# An antibody Fv at the surface of CheW

The target was the chemotaxis protein CheW from Bacillota.

Target sequence: MSGAAAKRTVQDQAQLVVFQLAGEYYAVDIHQVREIIRVPDITRVPRTPDFVEGVINLRGNVIPIIDLRKRFGMEASEGGDEQRIVVVELDDKTLGVIVDAVTEVLRIDGAAIEPPSPYIVSVDTQYMTGIARVDERLIIMLDVGRVLSAGERDALRRFEGEPAADVDI

Starting Fv, numbered sequentially along each chain: VH: EVQLVESGGGLVQPGGSLRLSCAASGFSISSTIMHWVRQAPGKGLEWVASIDAQFDATSYADSVKGRFTISADTSKNTAYLQMNSLRAEDTAVYYCARFEPPIRVEDGPPLQSNYWGQGTLVTVSS VL: DIQMTQSPSSLSASVGDRVTITCRASQSIRFYLAWYQQKPGKAPKLLIYSGYYLESGVPSRFSGSRSGTDFTLTISSLQPEDFATYYCQQNYGPPTFGQGTKVEIK

Co-folded model of the target and the binder:
């Protein structure tokens, strides 16, 4: 019979960038996040789903921009001063997601992460990697790669590699 | 301004002990994972140990497990490396560092950063 | 543990040369790779993080790329201040470093 408590290792912790959508807390793995920018003028792309806001020029690269409120069927935001774009990487592609505010970086015990549950959240669990309960907050962990369908990713990929010269000229 | 300053290096005989300190300023050591990395003369970099003071979590390289202990005193904003049963192959410059990838924030300070101290020399010799 | 196999161990180059250094991970580390420059008697300096992105203040002649578990640091036109030793580092698991590449003048 063994009952020795396991010692925590550094690798047991998850690091998250926490943001808000419609008063709820969401997060992505910090290692997917490249930078956080203010919302610039976005160039609309025809024949894309409503949640695809368009593209921006970020230091010479064309980056597609997603509105997560629209993707999740939430009411549109009026765009506050706190609104940001979180620039994330999926494998070797870059995209931006519009959020209401970025609140913090949070480290959390991996054991505090629960499987996604449709009973607890209003957002479709297919977009999630887990749910974390920290203090009195429920944080919905997203996989940005799951937020887009294969067809939606294909539609956006045609713009991700374009030179900034095509946009600036 | 972020700084990491190591101290406590010196000459010690095999089998001896030494404690290194890493004094941090410009951030709280409980907000990040702190690391010790060593470099033997003319050799490459070798990770030694890590601590997450927020969760009292540690990790060690196999080469030092059981002999070295990493710790932190958050009231002094200082990380420590207690080195026991020292061997000649422990001779190195010891750096403390944080390895977080930077996250740029437009019109604000970055959320994370990568910083290294200047190093402190430990020589294990008779 | 995740091994980082860096090559070459050293190279000689002239100012203006294009220099390429490679690092192979023994397993997938996704994009959790950094490149450092180190000069004698100094601490390592971050050049590239997350496989691709330049640290603030690093000249644009430095670039990083990835193909699967193979990572490449490129210096497009070597400058006198670039003669140094370069290391890759993964932080997907417990940190490990490549063995280093010494870039020498000649």
């Amino acid at each position: 019979m063994s009952g020795a408590a396991a010692k925590r290792t550094v690798q047991d912790q998850a690091q998250l960038v926490v943001f808000q959508l419609a008063g709820e807390y969401y997060a992505v793995d910090i290692h997917q996040v490249r930078e956080i920018i203010r919302v610039p003028d976005i160039t609309r792309v025809p024949r894309t789903p409503d949640f695809v806001e368009g593209v921006i020029n970020l230091r010479g690269n064309v980056i597609p921009i997603i509105d997560l409120r629209k993707r999740f069927g939430m009411e549109a935001s009026e765009g506050g001063d706190e609104q940001r774009i979180v620039v994330v990487e999926l494998d070797d592609k870059t995209l931006g997601v519009i959020v209401d505010a970025v609140t913090e970086v949070l480290r959390i015990d991996g054991a505090a992460i629960e499987p996604p549950s449709p009973y607890i959240v209003s957002v479709d669990t297919q977009y999630m990697t887990g749910i974390a309960r920290v203090d009195e907050r429920l944080i919905i962990m997203l996989d940005v790669g799951r937020v887009l369908s294969a067809g939606e990713r294909d539609a956006l990929r045609r713009f991700e590699g374009e030179p900034a010269a095509d946009v600036d000229i | 301004e972020v700084q990491l300053v190591e101290s406590g290096g010196g000459l010690v005989q095999p089998g001896g002990s030494l404690r290194l300190s890493c004094a941090a300023s410009g951030f709280s050591i409980s907000s990040t994972i702190m690391h010790w990395v060593r470099q033997a003369p003319g050799k490459g970099l070798e990770w030694v140990a890590s601590i997450d003071a927020q969760f009292d979590a540690t990790s060690y390289a196999d080469s030092v497990k059981g002999r070295f202990t990493i710790s932190a005193d958050t009231s002094k904003n200082t990380a420590y490396l207690q080195m026991n049963s020292l061997r000649a192959e422990d001779t190195a410059v010891y750096y403390c560092a944080r390895f977080e990838p930077p996250i740029r924030v437009e019109d604000g300070p970055p959320l994370q950063s990568n910083y290294w101290g200047q190093g402190t020399l430990v020589t294990v010799s008779s | 543990d995740i091994q980082m196999t860096q090559s070459p161990s050293s190279l000689s180059a002239s100012v203006g040369d294009r220099v390429t250094i490679t690092c192979r991970a023994s397993q997938s580390i996704r994009f959790y790779l950094a490149w450092y420059q180190q000069k004698p008697g100094k601490a390592p300096k971050l050049l590239i993080y997350s496989g691709y992105y330049l640290e603030s203040g690093v000249p644009s002649r430095f670039s990083g790329s990835r193909s699967g578990t193979d990572f490449t640091l490129t210096i497009s036109s070597l400058q006198p201040e670039d003669f140094a030793t370069y290391y890759c580092q993964q932080n997907y698991g417990p940190p490990t470093f490549g063995q280093g590449t010494k870039v020498e003048i000649k």

The structures and effects on binding described here all came from computational prediction, and none was measured.

## The heavy-chain loops

The first mutant put arginine in place of heavy-chain Ile51 and methionine in place of heavy-chain Phe55, both in CDR-H2. Predicted affinity fell relative to the starting design. Position 51 only grazed the target's Val10 with either side chain. Phe55, however, had rested against the target's Gln13, Arg107, Ile108 and Asp109, with a backbone hydrogen bond to Arg8, and methionine kept only Ile108 and Asp109. A flexible chain probably covered this patch less well than a flat ring, though Arg51 may have shared the blame.

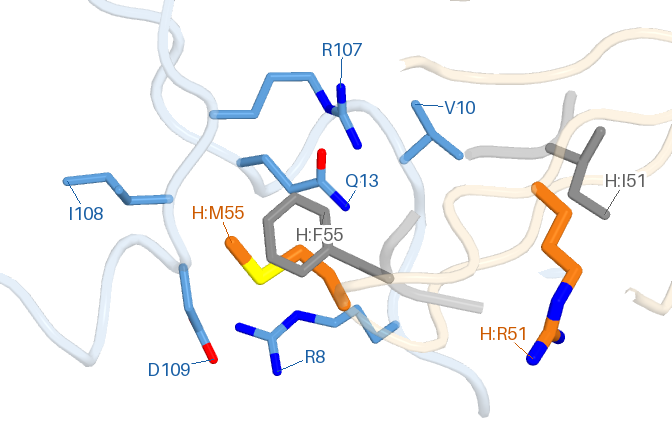
Heavy-chain Ile51 to arginine and Phe55 to methionine near the target's Val10, Gln13 and Arg107, with old side chains gray, new ones orange and target residues blue. Throughout, dashed lines are the polar contacts of just the one model drawn; some don't hold up in repeat predictions, and the text doesn't count them.

Glutamate in place of heavy-chain Asp107, together with leucine in place of light-chain Arg30, was predicted to be damaging. In CDR-H3, either acid formed a salt bridge with the target's Arg38. In CDR-L1, a faint contact with the target's Gln32 gave way to equally faint ones with His31 and Glu89. These contacts did not explain the decline.

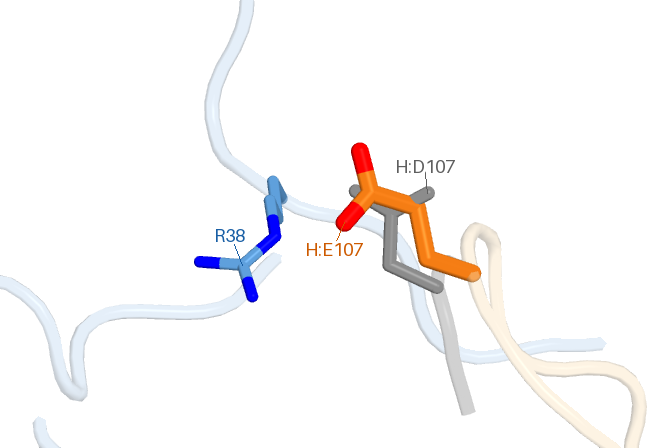
Heavy-chain Asp107 to glutamate, beside the target's Arg38.

With glutamate in place of heavy-chain Asp56, predicted affinity was about the same. Aspartate had brushed the target's Arg8, and glutamate brushed Lys7 instead. A longer acid apparently mattered little at this edge of CDR-H2, and the starting sequence remained the working design.

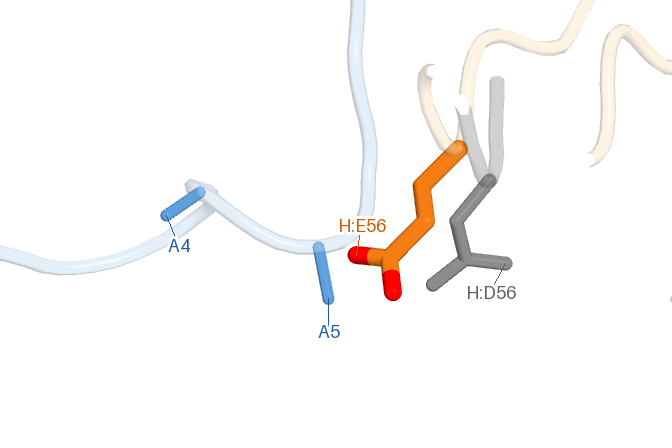
Heavy-chain Asp56 to glutamate, with the target's Ala4 and Ala5.

## CDR-L1 and the target's His31

Asparagine in place of light-chain Tyr32 was predicted to be advantageous. Both residues lay against the target's His31, while elsewhere heavy-chain Glu100 gained a hydrogen bond to the target's Gln15. The smaller polar side chain may have let the Fv settle into a more favorable position. This mutant became the working design.

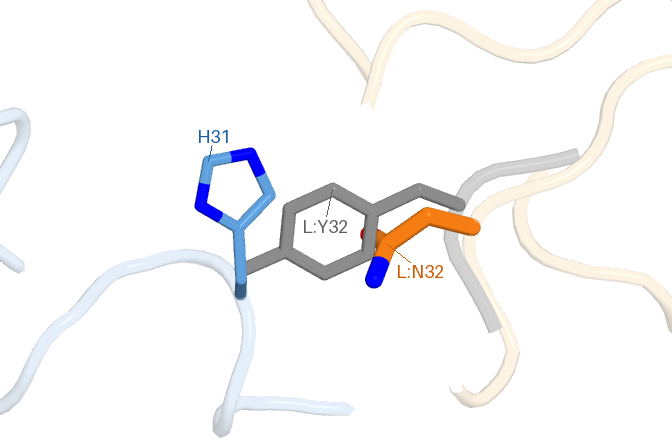
Light-chain Tyr32 to asparagine at the target's His31, with the old binder superimposed on the new pose.

Next door, serine in place of light-chain Phe31 was predicted to be tolerated. The ring had spread across the target's His31, Gln32, Val33, Arg34 and Glu89, whereas serine hydrogen-bonded to Glu89 through both its side chain and its backbone. Those polar bonds perhaps made up for the lost surface. The working design kept Phe31.

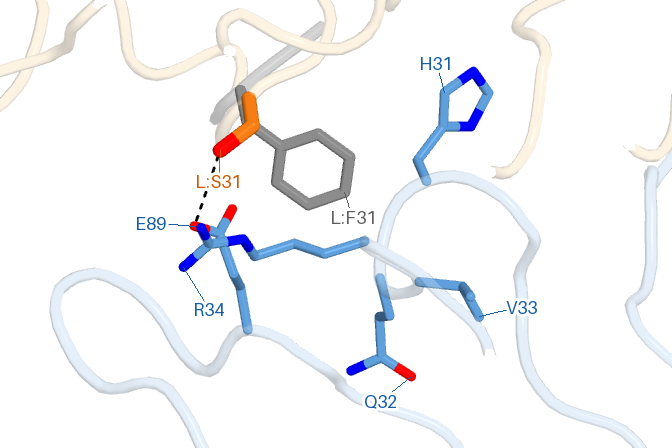
Light-chain Phe31 to serine, facing the target's His31 through Arg34 and Glu89.

## CDR-H3 and the surrounding loops

Predicted affinity was lower with aspartate in place of heavy-chain Phe55 and methionine in place of heavy-chain Glu106. Asp55 offered a hydrogen bond to the target's Gln13 but gave up the ring's broad contact. Met106 retained the backbone pairing with the target's Ile36 and the contact with Ile37, and it reached Ile169, but it lost Glu106's hold on Arg38. Heavy-chain Ser59 also came away from the target's Val10, and light-chain Asn32 from His31. Either mutation could have been responsible.

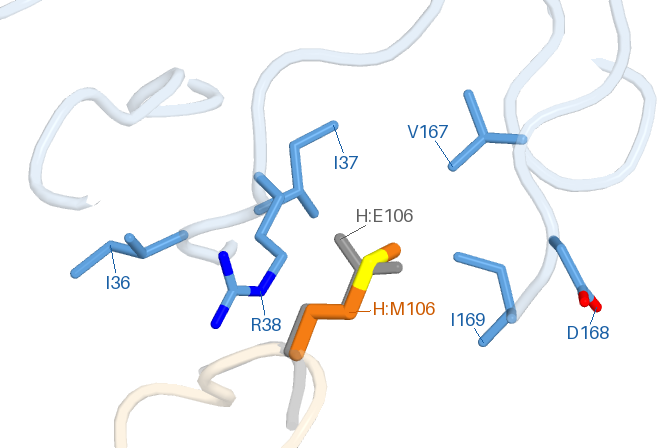
Heavy-chain Glu106 to methionine, near the target's Ile36, Ile37, Arg38 and Ile169.

Leucine in place of light-chain Tyr92, in CDR-L3, left predicted affinity essentially unchanged. It leaned on the target's His31 as tyrosine had, suggesting that the contact needed neither an aromatic ring nor a hydroxyl. Tyr92 stayed.

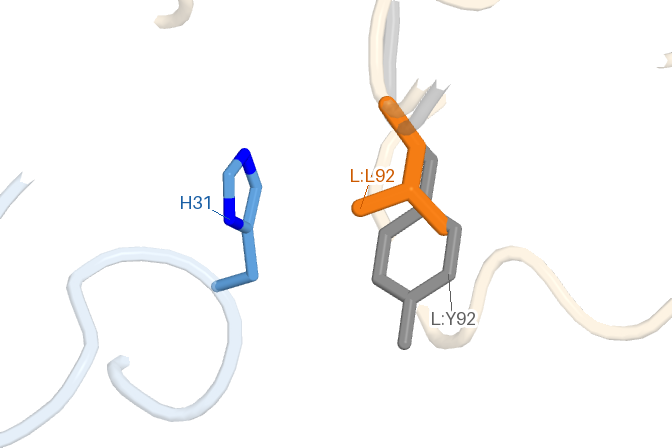
Light-chain Tyr92 to leucine, next to the target's His31.

Another mutant carried valine in place of heavy-chain Ile103 and asparagine in place of heavy-chain Gln112, and predicted affinity rose. Valine touched the same target residues as isoleucine: Ile30, Val33, Glu35 and Ile36. Position 112 remained only loosely in reach of the target's Gln15, Ile30 and Val105. The gains appeared nearby, where heavy-chain Pro101 met the target's Ile30, and light-chain Asn32 and the backbone of light-chain Asn91 formed hydrogen bonds with His31. Shortening each side chain by a carbon may have allowed a closer fit, although neither mutation was tested alone. Both joined the working design.

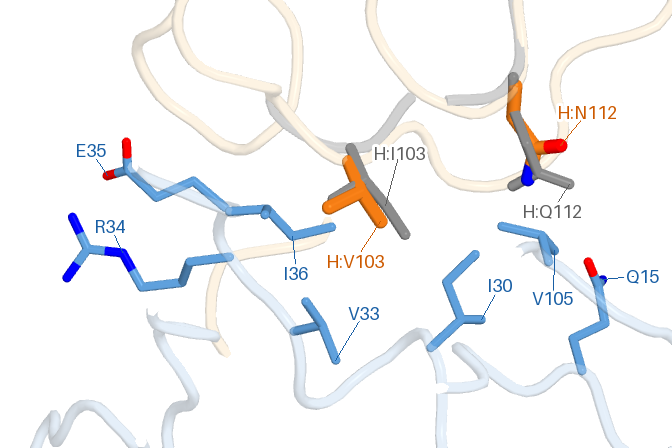
Heavy-chain Ile103 to valine and Gln112 to asparagine, among the target's Gln15, Ile30, Val33, Ile36 and Val105.

Combining glutamate in place of heavy-chain Asp107 with valine in place of heavy-chain Asn112 lowered predicted affinity. This time the salt bridge to the target's Arg38 faded to a marginal contact. Val112 nestled against the target's Val105, but that hydrophobic contact brought no net benefit. The weakened bridge or the loss of a polar group at position 112 could each have contributed.

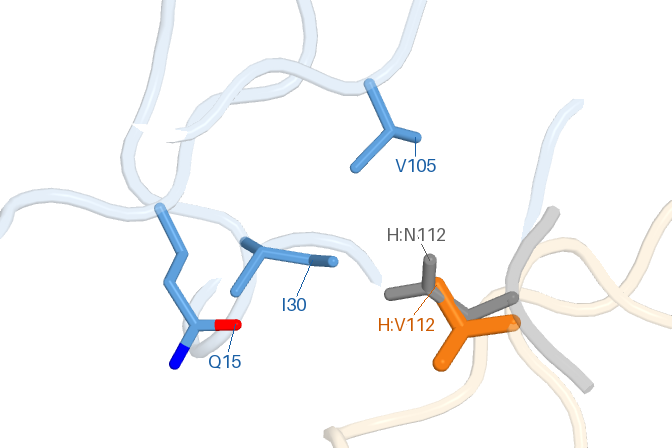
Heavy-chain Asn112 to valine, with the target's Gln15, Ile30 and Val105.

## Around the target's Arg34, Arg38 and His31

In CDR-L2, serine in place of light-chain Tyr52 and arginine in place of light-chain Tyr53 were together predicted to be damaging. Tyr52 had lain along the target's Arg34, while serine made no lasting contact. Tyr53 had hydrogen-bonded to the target's Glu35 and Arg59. Its replacement lost those bonds and sat against Arg34 and close to Arg59, where repulsion between positive charges was a plausible cost. Heavy-chain Pro101 also lost touch with the target's Ile30.

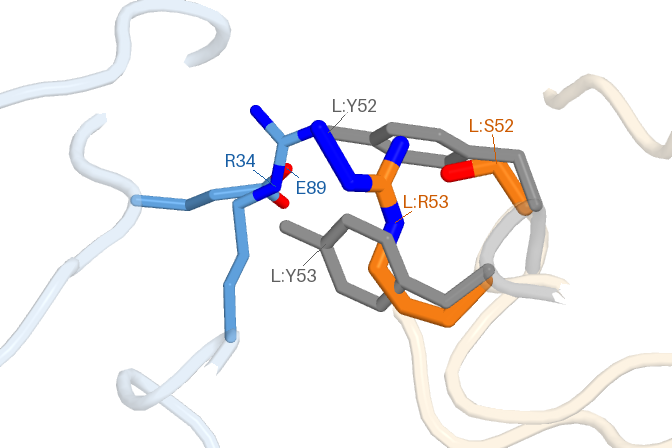
Light-chain Tyr52 to serine and Tyr53 to arginine near the target's Arg34 and Glu89, with the old binder overlaid on the new pose.

With lysine in place of heavy-chain Glu106 and threonine in place of light-chain Pro94, predicted affinity fell sharply. Like methionine before it, lysine kept the target's Ile36 and Ile37 and reached Ile169, but lost Arg38. Reversing the charge near that arginine probably hurt. In CDR-L3, threonine traded proline's snug contact with the target's Gln11 for a hydrogen bond and may have loosened the loop, so the loss could not be assigned to lysine alone.

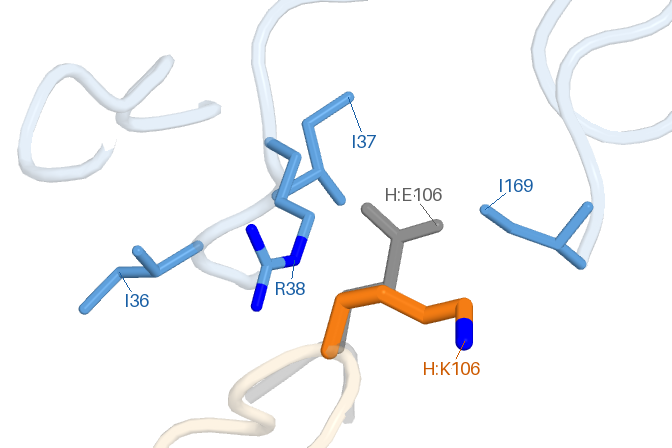
Heavy-chain Glu106 to lysine, alongside the target's Ile36, Ile37, Arg38 and Ile169.

Tryptophan in place of light-chain Tyr92 was predicted to be tolerated, though it was not adopted. Like tyrosine and leucine, it rested on the target's His31, so this position seemed to accept a range of bulky side chains. Meanwhile, the hydrogen bond to the target's Gln15 passed from heavy-chain Glu100 to heavy-chain Asn112.

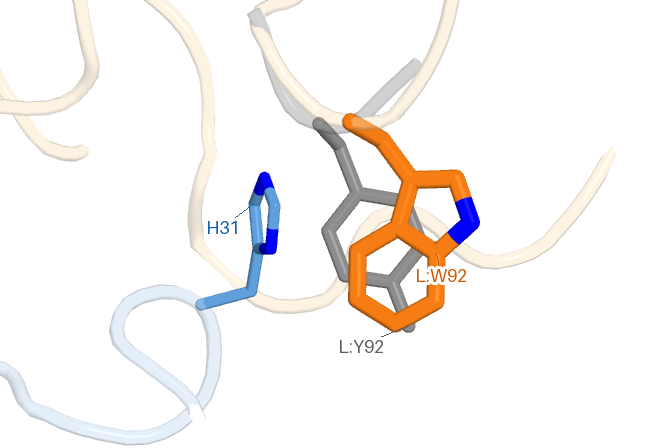
Light-chain Tyr92 to tryptophan, against the target's His31.

## Near the target's N-terminal segment and Arg107

Arginine in place of heavy-chain Ser59, paired with glutamate in place of light-chain Tyr52, made no clear difference to predicted affinity. In CDR-H2, Arg59 preserved serine's hydrogen bond to the target's Gln11 but lost its contacts with Val10. Glu52 formed a salt bridge with the target's Arg34, which also ended up close to the like charge of light-chain Arg66. Gains and losses may have cancelled, and neither mutation was kept.

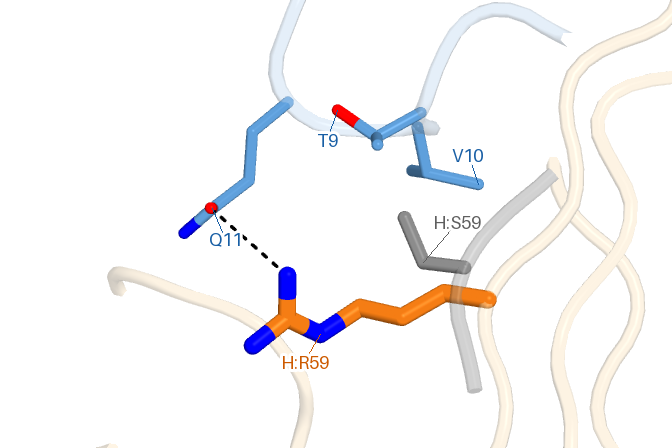
Heavy-chain Ser59 to arginine, near the target's Thr9, Val10 and Gln11.

Predicted affinity held steady with valine in place of heavy-chain Ser30. This CDR-H1 position hydrogen-bonded to the target's Arg107 through its backbone, which valine did equally well. The side chain seemed to matter little, and serine remained.

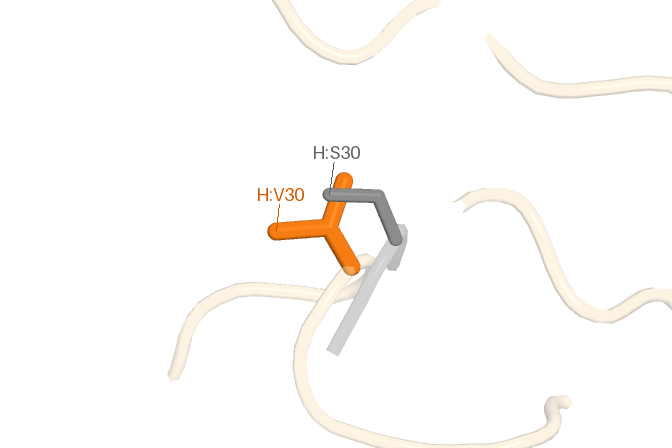
Heavy-chain Ser30 to valine, with no target residue near enough to be drawn.

Glutamine in place of heavy-chain Ser59 and glutamate in place of heavy-chain Asp107 were predicted to be tolerated as a pair. Gln59 touched the target's Val10 and hydrogen-bonded to Gln11, though the bond to Val10's backbone was gone. Glu107 kept the salt bridge to the target's Arg38, and heavy-chain Glu106 formed one too, while losing its backbone pairing with Ile36. Glutamate at 107 was thus not necessarily costly, which hinted that its earlier partner mutations had played a part in those declines. The working design was unchanged.

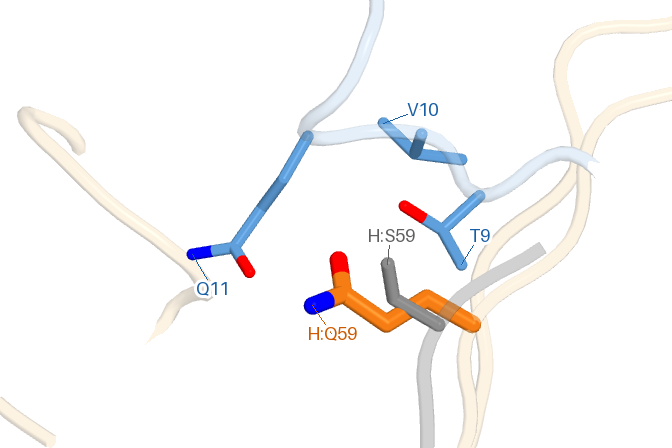
Heavy-chain Ser59 to glutamine, beside the target's Thr9, Val10 and Gln11.

Glycine in place of heavy-chain Ser50 neither raised nor lowered predicted affinity appreciably, and it was not retained. Both residues only skimmed the target's Val10. Heavy-chain Ser59 lost its hydrogen bonds to the target's Val10 and Gln11, while heavy-chain Thr58 gained a backbone bond with Val10, suggesting that this edge could rearrange at little cost.

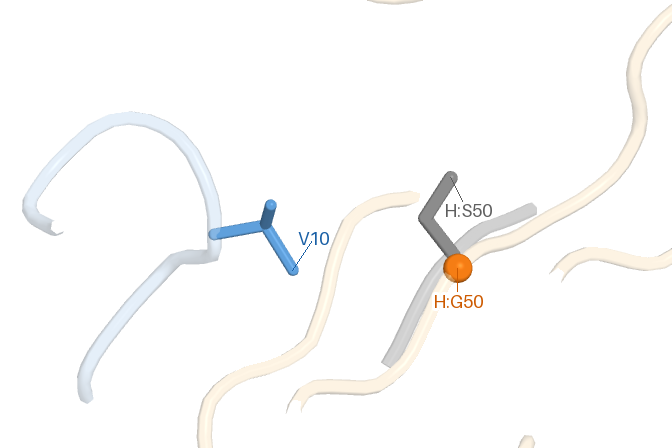
Heavy-chain Ser50 to glycine, near the target's Val10.

## The interface as a whole

The best design carried asparagine in place of light-chain Tyr32, valine in place of heavy-chain Ile103 and asparagine in place of heavy-chain Gln112. Its predicted affinity was far higher than that of the starting design, and its interface was modelled with confidence.

Final sequence: VH: EVQLVESGGGLVQPGGSLRLSCAASGFSISSTIMHWVRQAPGKGLEWVASIDAQFDATSYADSVKGRFTISADTSKNTAYLQMNSLRAEDTAVYYCARFEPPVRVEDGPPLNSNYWGQGTLVTVSS VL: DIQMTQSPSSLSASVGDRVTITCRASQSIRFNLAWYQQKPGKAPKLLIYSGYYLESGVPSRFSGSRSGTDFTLTISSLQPEDFATYYCQQNYGPPTFGQGTKVEIK

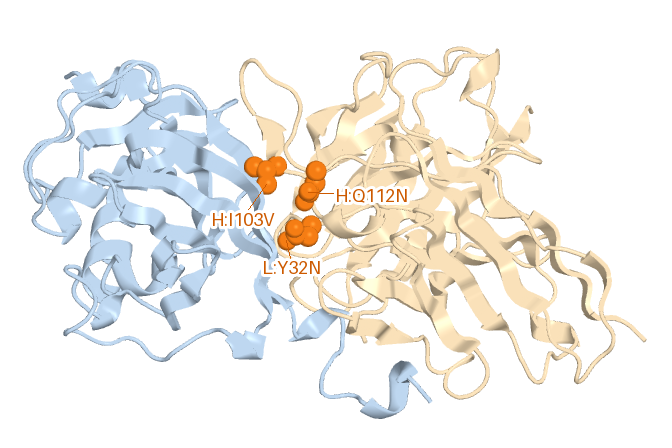
The final complex, with the target pale blue, the binder pale orange and side chains that differ from the start shown as orange spheres.

The predictions favored compact side chains around the target's Ile30 and His31: a small polar residue at light-chain 32 and, as a pair, a short hydrophobic residue at heavy-chain 103 with a short amide at 112. Toward the target's Arg38, they favored acids at heavy-chain 106 and 107. The target's Arg107 was held by a salt bridge from heavy-chain Asp52 and hydrogen bonds from heavy-chain Gln54 and the CDR-H1 backbone, with the aromatic ring of heavy-chain Phe55 alongside. Light-chain Tyr53 suited the target's Glu35 and Arg59 as a neutral hydrogen-bonding partner. There was more latitude at heavy-chain 30, 50, 56 and 59 and light-chain 31 and 92.

The changes to avoid, with the caveat that each was seen only in double mutants, were removing the ring at heavy-chain 55, giving up the acid at heavy-chain 106, and placing positive charge there or at light-chain 53, where the target already presented arginines.